The target was 50S ribosomal protein L22 from Candidatus Shapirobacteria: MPTTKKNITTTKAKTTTKVVKNETPNMAVPVSKETKTAKFLNKNVKVSPRKLRLITPVIKKLTPQEALDRLKFTNTKAARIFYKAIQSIIADSKNNHHLNPETLRFDSIRVDEGMKLKRMDKSHGSRFARGLIQKRHSRIEIILKGELN

The starting design was a minibinder of 93 residues: HRLPINDENIRIILRRLGISEDDVDAIAYNEGGYAYELYVKGDDKDYEEDYDVLIFLLFNAALDVALKYVESREEKRRIMEDVARTIEDYLNQ

Modelled complex:
Amino acid sequence: MPTTKKNITTTKAKTTTKVVKNETPNMAVPVSKETKTAKFLNKNVKVSPRKLRLITPVIKKLTPQEALDRLKFTNTKAARIFYKAIQSIIADSKNNHHLNPETLRFDSIRVDEGMKLKRMDKSHGSRFARGLIQKRHSRIEIILKGELN
Amino acid sequence: HRLPINDENIRIILRRLGISEDDVDAIAYNEGGYAYELYVKGDDKDYEEDYDVLIFLLFNAALDVALKYVESREEKRRIMEDVARTIEDYLNQ
Repeated sequence: MPTTKKNITTTKAKTTTKVVKNETPNMAVPVSKETKTAKFLNKNVKVSPRKLRLITPVIKKLTPQEALDRLKFTNTKAARIFYKAIQSIIADSKNNHHLNPETLRFDSIRVDEGMKLKRMDKSHGSRFARGLIQKRHSRIEIILKGELN
Repeated sequence: HRLPINDENIRIILRRLGISEDDVDAIAYNEGGYAYELYVKGDDKDYEEDYDVLIFLLFNAALDVALKYVESREEKRRIMEDVARTIEDYLNQ
């Protein structure tokens, strides 16, 4: 019963190119699954890079799901920022990139300097040491790698 | 008034959790860096205290021990809740 041929070619690629339907023979051969990446970027995170960089080694050793589980129980501003970012990129990976959430792994986590907000109060006769107020913001980039569904 | 995160309080917390301090990796407090120095010497309150990060590091160091042989995700969740509560209750007394 060659029931349904299914355009099995839709699986051969394991490639996200499902819009490109290839009629190659032997498409049912079980080959290694193709992987893709998904990227999260936030250019203006209101936590210093130093604090975020203390957290990244802890979460990089975990899968994204394990990281969410641990971050959920931590009541710190930096941890909540990572929680929301990781939650967002997992959802994006699944919904927009069609990756299997169970296969997602961190490919990279980068924390860089972001925009600095400064308030200079040197024109009001204050001592010069009081005129420099600096807030450090961060730029966070998270790349996940996973297998196509 | 929150208790400081120092060696004495960490040992007490680990004892309450039933975790041997010999099994726990060292917890590092990073006092370096431009933002920390400005907070101590300046009046910019947006540089958050390192305390919250130290809590996170302590929590995860304890979890690495407490979850080592736990397989059930549901049981892991319950243990994480208990560890977090124990740490928070002790530090906020």

The site combined a nonpolar patch, formed by target L54, I55, V58, L71 and F73, with many charged residues, including basic R50, K51, K61 and R70 and acidic D69. The starting binder met it mainly with its third and fourth helices. All structures and outcomes described here were computed, and no affinity was measured. Each mutant carried one edit to the binder and was compared with the best design so far, called the reference.

The first mutant changed Y to W at position 34, in helix 2, where the tyrosine had no steady contact with the target. It ranked far worse than the starting design. The mutant could not be placed on the target with confidence, so no contacts explained the result. The larger indole ring may have disturbed the binder's own packing.

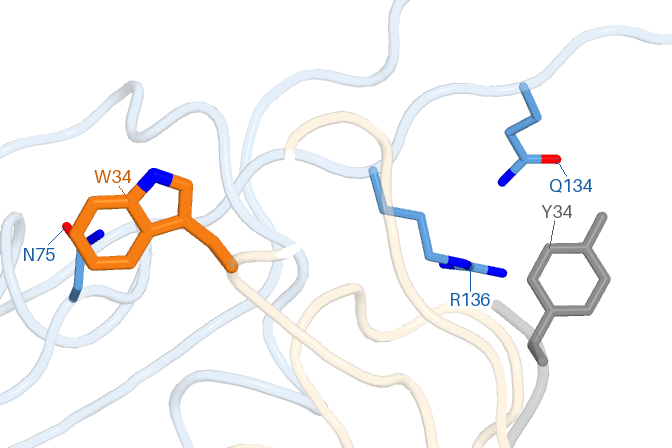
Y to W at position 34, with the mutant laid onto the earlier pose, the old side chain in gray, the new one in orange, and target N75, Q134 and R136 in blue. These views use one predicted model apiece and draw its polar contacts as dashes; the text counts only contacts that most of the models share.

In helix 3, binder D64 formed salt bridges with target K61 and R70. The edit D to L at position 64 was predicted to weaken binding greatly, and the aspartate stayed. No reliable model of the complex emerged. Leucine is similar in shape to aspartate but uncharged, so it probably left these basic side chains without a partner.

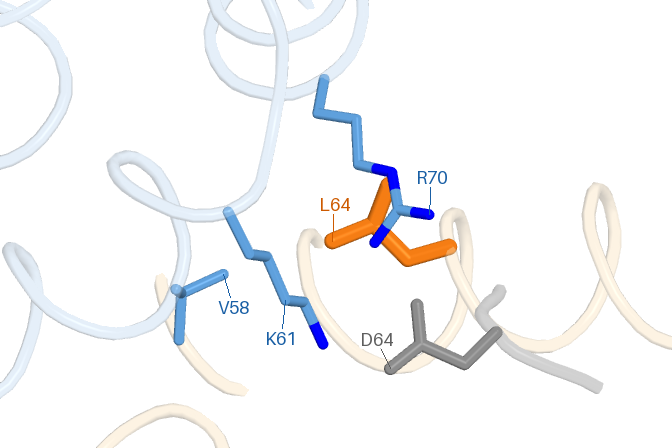
D to L at position 64, with the mutant laid onto the earlier pose beside target V58, K61 and R70.

The edit R to L at position 77 replaced a helix 4 arginine that only grazed target F73. This mutant came out far ahead in the prediction and became the reference. The binder shifted on the target, L77 lay against target D69 and F73, and binder F59 gained contact with target R70. A nonpolar side chain likely suited the aromatic ring better, and shedding a positive charge may also have helped at so basic a site.

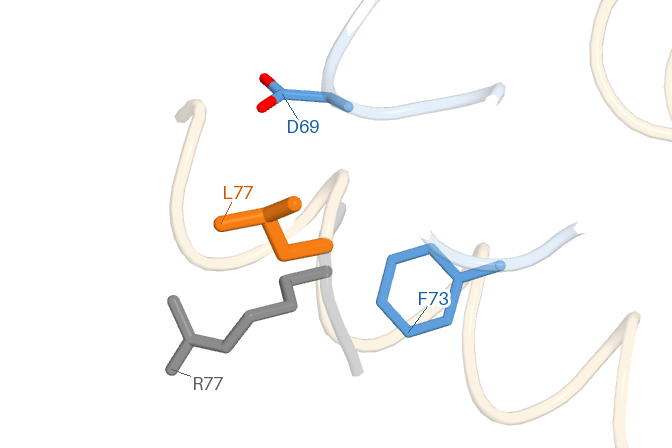
R to L at position 77, with target D69 and F73.

Binder V53, in helix 3, rested against target K51 and L54. Changing V to I at position 53 was predicted to boost binding by a large margin, and the edit was carried forward with L77. The pose moved again, with I53 touching target K51 and T76. Binder E49 now reached target T76 and K77 and hydrogen bonded to the backbone of the latter. The extra carbon may have reseated the helix, spreading the benefit beyond the edited residue.

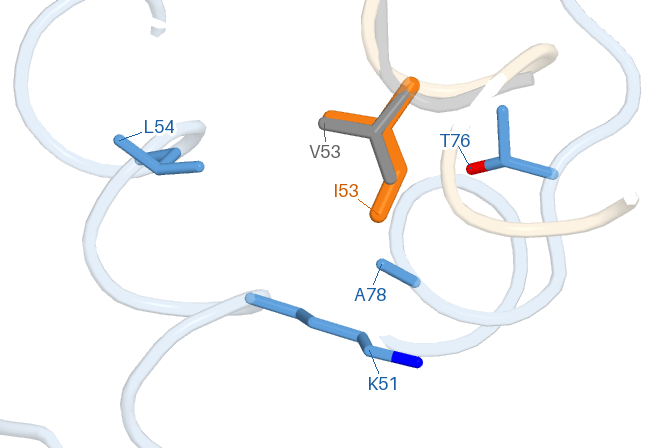
V to I at position 53, with the old binder laid onto the new pose and target K51, L54, T76 and A78 drawn.

The next mutant changed A to M at position 84, a helix 4 position with no lasting target contact. It ranked about level with the reference and was not kept. The methionine only brushed target F73 and T74, while binder E37 picked up target L54. Such glancing contact probably buried too little surface to matter.

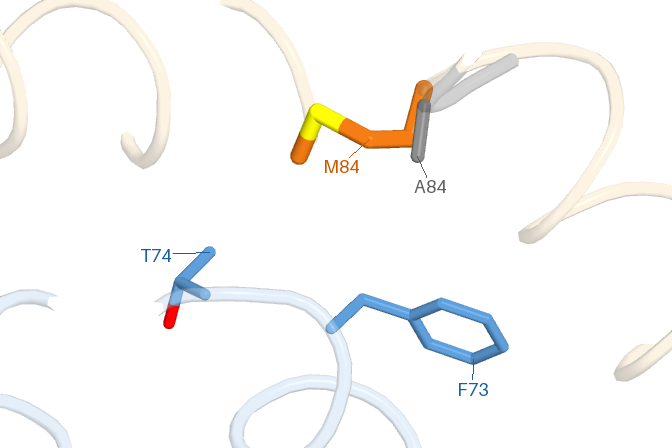
A to M at position 84, with target F73 and T74.

Binder E31, in helix 2, also lacked a steady partner on the target. With E to M at position 31, the design ranked better and became the reference. The methionine made no steady target contact either. Elsewhere, binder E37 gained a backbone hydrogen bond with target R50, binder L38 met target K51, and binder D44 hydrogen bonded to target S48, while binder E49 gave up its recently gained packing and backbone bond. The effect was presumably indirect, perhaps through the seating of helix 2 and the following loop.

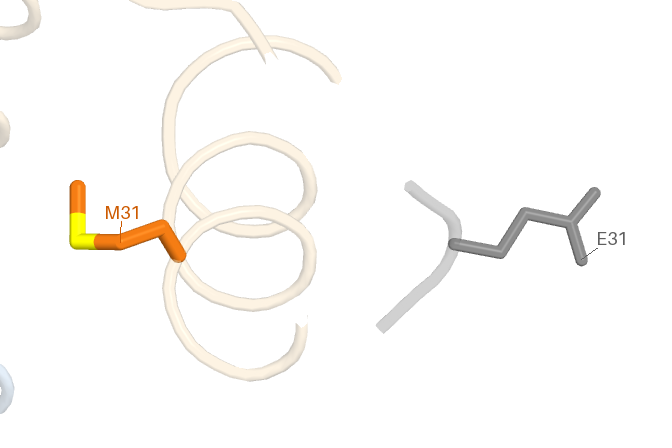
E to M at position 31, with the old binder laid onto the new pose and no target residue near enough to draw.

The edit R to K at position 73 altered a helix 4 residue that formed a salt bridge with target D69. Predicted binding was essentially unchanged, and the reference stood. Lysine made the same bridge, suggesting that either positive group could serve.

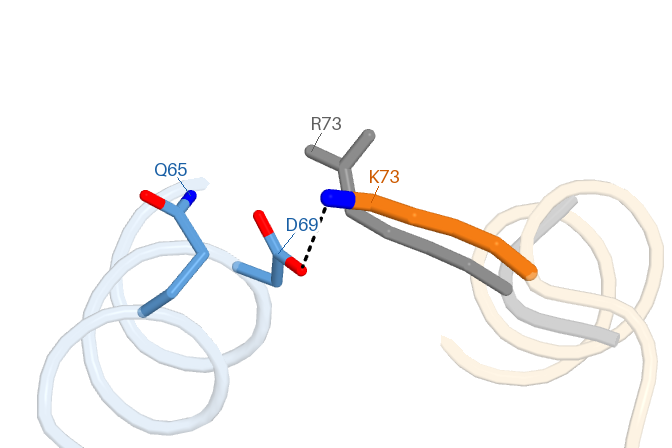
R to K at position 73, with target Q65 and D69.

In the loop before helix 3, binder D44 hydrogen bonded to target S48, lay against target R50 in a salt bridge, and made a backbone hydrogen bond with target K51. The mutant with D to N at position 44 came out neither ahead nor behind in the prediction and was set aside. Asparagine kept the bond with target K51, touched target K135 and R136, and hydrogen bonded to the R136 backbone. Binder D43 took over target S48 and binder K76 paired with target E66, but binder E37 and K41 lost their backbone bonds with target R50. The rearranged polar contacts apparently made up for the missing charge.

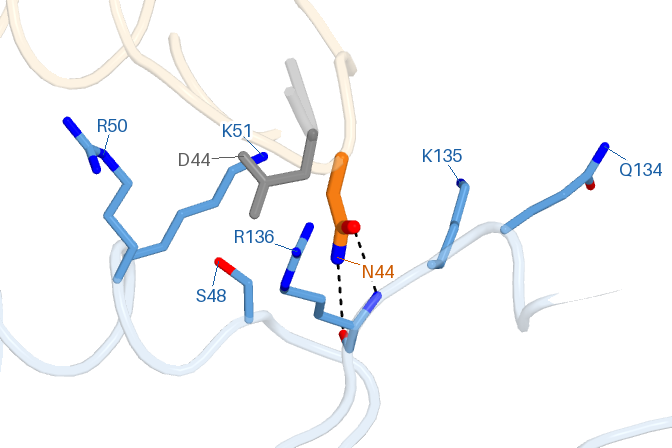
D to N at position 44, with target S48, R50, K51, Q134, K135 and R136.

Binder L63, in helix 3, leaned on target R70. Shortening it, L to V at position 63, left the ranking about the same, so leucine remained. Valine still reached target R70, and binder F59 added contact with target T74. The full length of leucine seemed unnecessary.

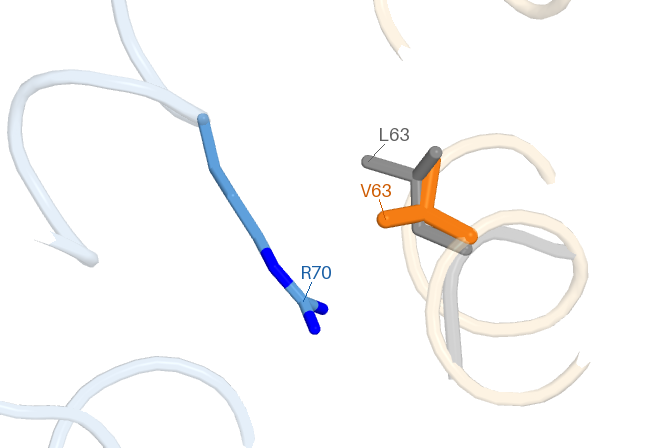
L to V at position 63, with target R70.

Another mutant changed D to W at position 44, replacing the loop aspartate that engaged target S48, R50 and K51. It was expected to be a much weaker binder and was dropped. Tryptophan found no steady contact, and the pose shifted. Binder E37 and K41 lost target R50 and binder L38 lost target K51, while binder Y34 moved against target P57 and V58, and binder E37 against target P57. Since neutral asparagine had been tolerated, the likely cause was bulk or the loss of a compact hydrogen bonding group, more than the loss of charge.

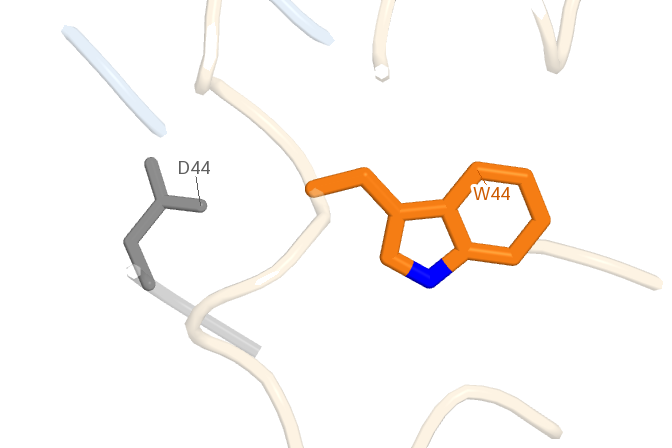
D to W at position 44, with the old binder laid onto the new pose and no target residue near enough to draw.

Near the binder's amino terminus, L to K at position 3 changed a loop residue with no steady target contact. The prediction hardly moved, and the edit was not retained. Lysine did not engage the target either, which probably explained the indifference. Binder D44 traded its bond to target S48 for contact with target R136, and binder K41 approached the like charge of target R50.

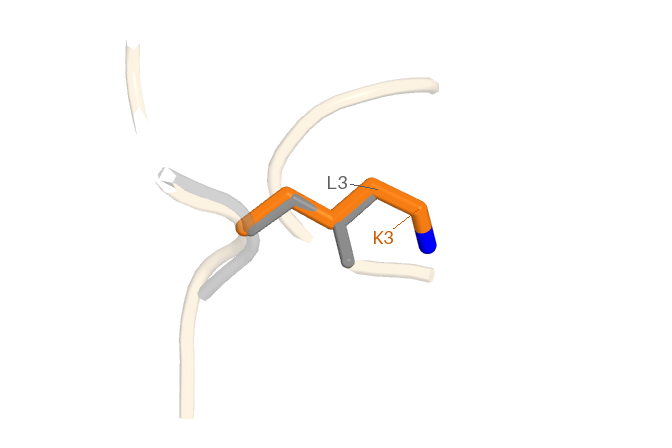
L to K at position 3, with no target residue near enough to draw.

The edit L to E at position 63 put an acid in place of the leucine lying against target R70. This mutant ranked on a par with the reference, which was kept. Glutamate touched the arginine without forming a salt bridge, binder F59 moved from target R70 to T74, and binder I55 met target T76. With leucine, valine and glutamate faring alike, the position appeared to ask for little beyond modest packing.

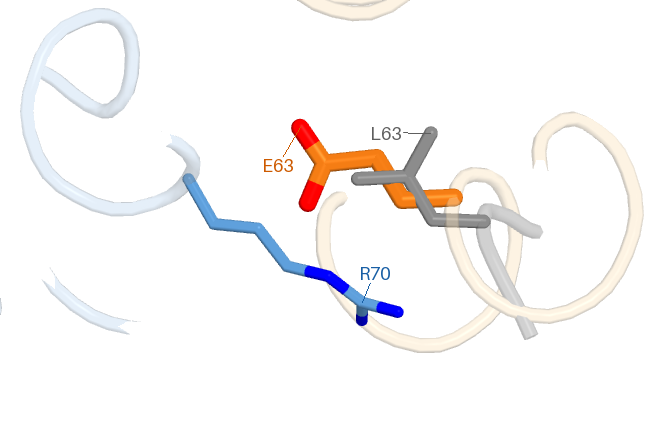
L to E at position 63, with target R70.

In the reference, binder D50 of helix 3 formed a salt bridge with target K51. Changing D to N at position 50 was predicted neither to strengthen nor to weaken binding, and aspartate was retained. Asparagine barely reached the lysine, but binder D44 formed a bridge to it and binder E49 lay against it. Binder L38 lost target K51, binder D44 lost target S48, and binder E37 moved from target R50 to L54. Neighboring acids probably covered for the one removed.

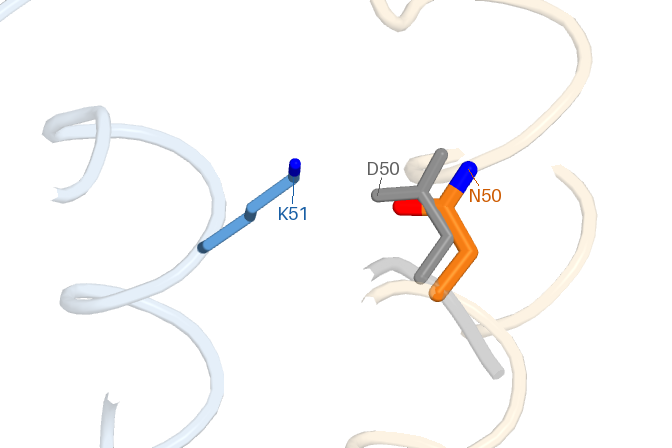
D to N at position 50, with target K51.

Next door, binder E49 touched target V47 and formed salt bridges with target K51 and K77. The mutant with E to D at position 49 ranked about the same and was not carried forward. The shorter acid lay against target T76 and K77 and hydrogen bonded to the K77 backbone. Hydrogen bonds from binder E37, K41 and D44 to target R50 and S48 were lost, while binder E37 met target L54 and binder D43 settled against target R136. One set of contacts seemed to replace another of similar worth.

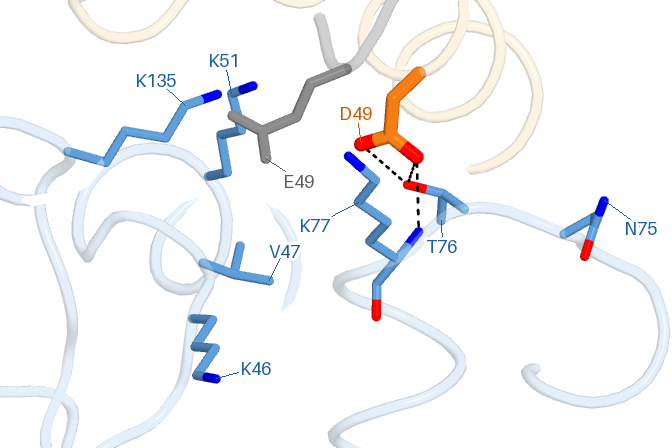
E to D at position 49, with target K46, V47, K51, N75, T76, K77 and K135.

The edit D to Y at position 43 replaced a loop aspartate that was ion paired with target R136. It made no appreciable difference to predicted binding, and the reference held. Tyrosine lay along the same arginine and hydrogen bonded to it, plausibly offsetting the lost salt bridge, although binder K41 lost its backbone bond with target R50.

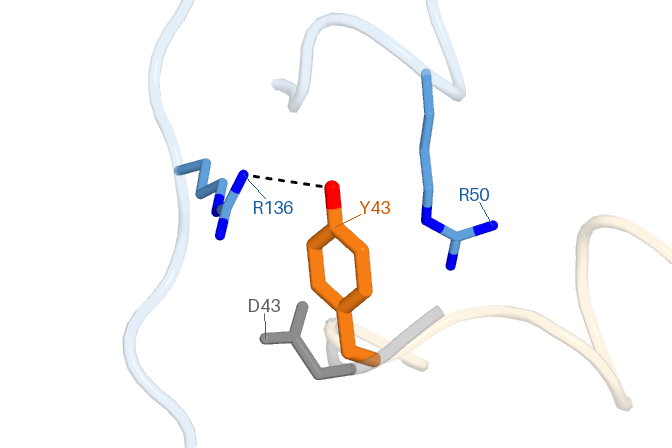
D to Y at position 43, with target R50 and R136.

Binder L77 sat against target D69 and F73. With L to F at position 77, the mutant came out level in the prediction, and leucine stayed. Phenylalanine kept the same partners, and binder N60 gained a backbone hydrogen bond with target R70. Nonpolar character evidently mattered more here than the choice between an aliphatic and an aromatic group.

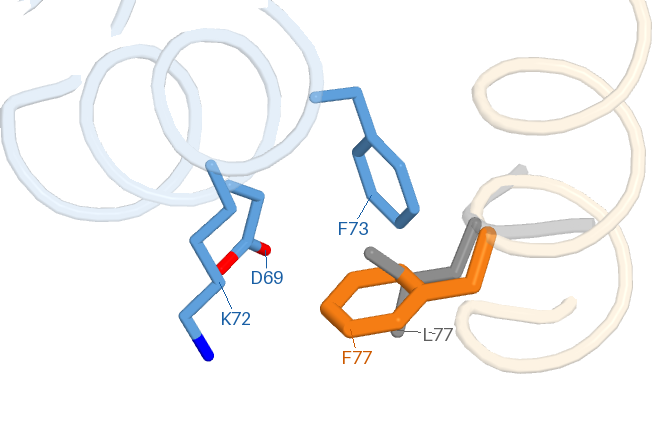
L to F at position 77, with target D69, K72 and F73.

One turn along helix 4, binder E81 also touched target F73. The edit E to V at position 81 was predicted to leave binding much as it was and was not adopted. Valine preserved the contact, suggesting that the ring needed only a little hydrocarbon from this position. Binder D44 exchanged target S48 for R136, and binder K41 drew near the similarly charged target R50.

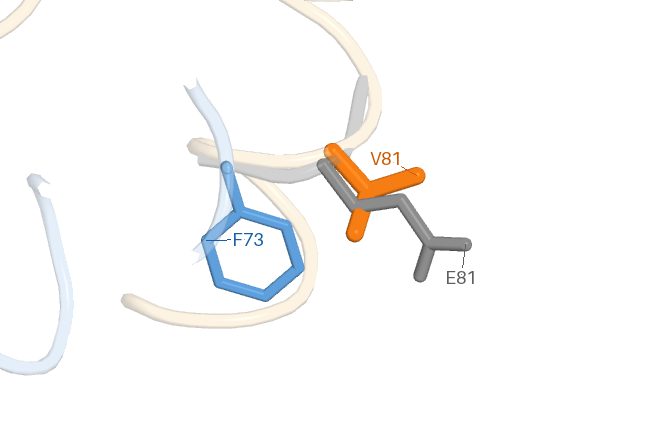
E to V at position 81, with target F73.

The best design overall combined R to L at position 77, V to I at position 53 and E to M at position 31. It ranked far better than the start, and its interface was predicted with confidence.

Its sequence was: HRLPINDENIRIILRRLGISEDDVDAIAYNMGGYAYELYVKGDDKDYEEDYDILIFLLFNAALDVALKYVESREEKLRIMEDVARTIEDYLNQ

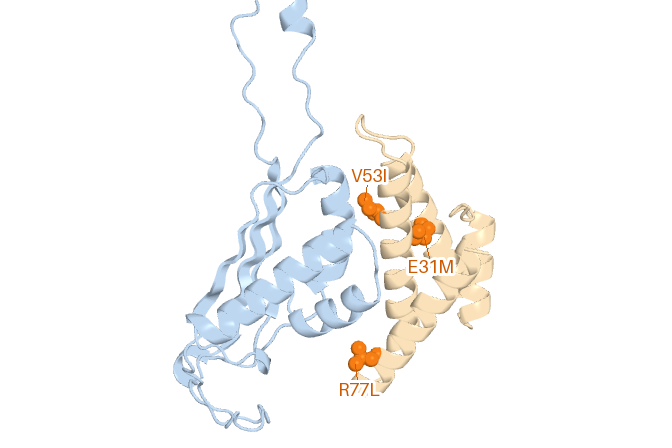
The whole final complex, with the target in pale blue, the binder in pale orange, and the side chains that differ from the start as orange spheres.

Against this target, the predictions favored a nonpolar center bordered largely by acids. In helix 3, binder F56 lay among target I55, V58, I59, L71 and T74, binder L57 covered target L54, and binder N60 hydrogen bonded to target R70. In helix 4, binder M80 met target D69, R70 and F73. These binder residues were never edited, so their importance was inferred from contacts alone. The mutants supported isoleucine over valine at binder position 53, leucine or phenylalanine at 77 facing target F73, and methionine over glutamate at 31, away from direct contact.

At the border, the predictions favored aspartate at binder position 64, opposite target K61 and R70, and a small polar residue, aspartate or asparagine, at 44. Either arginine or lysine at binder position 73 paired with target D69, and binder positions 43, 49, 50, 63 and 81 tolerated the single edits tried. The choices to avoid were arginine at 77, leucine in place of the acid at 64, and tryptophan at 34 or 44.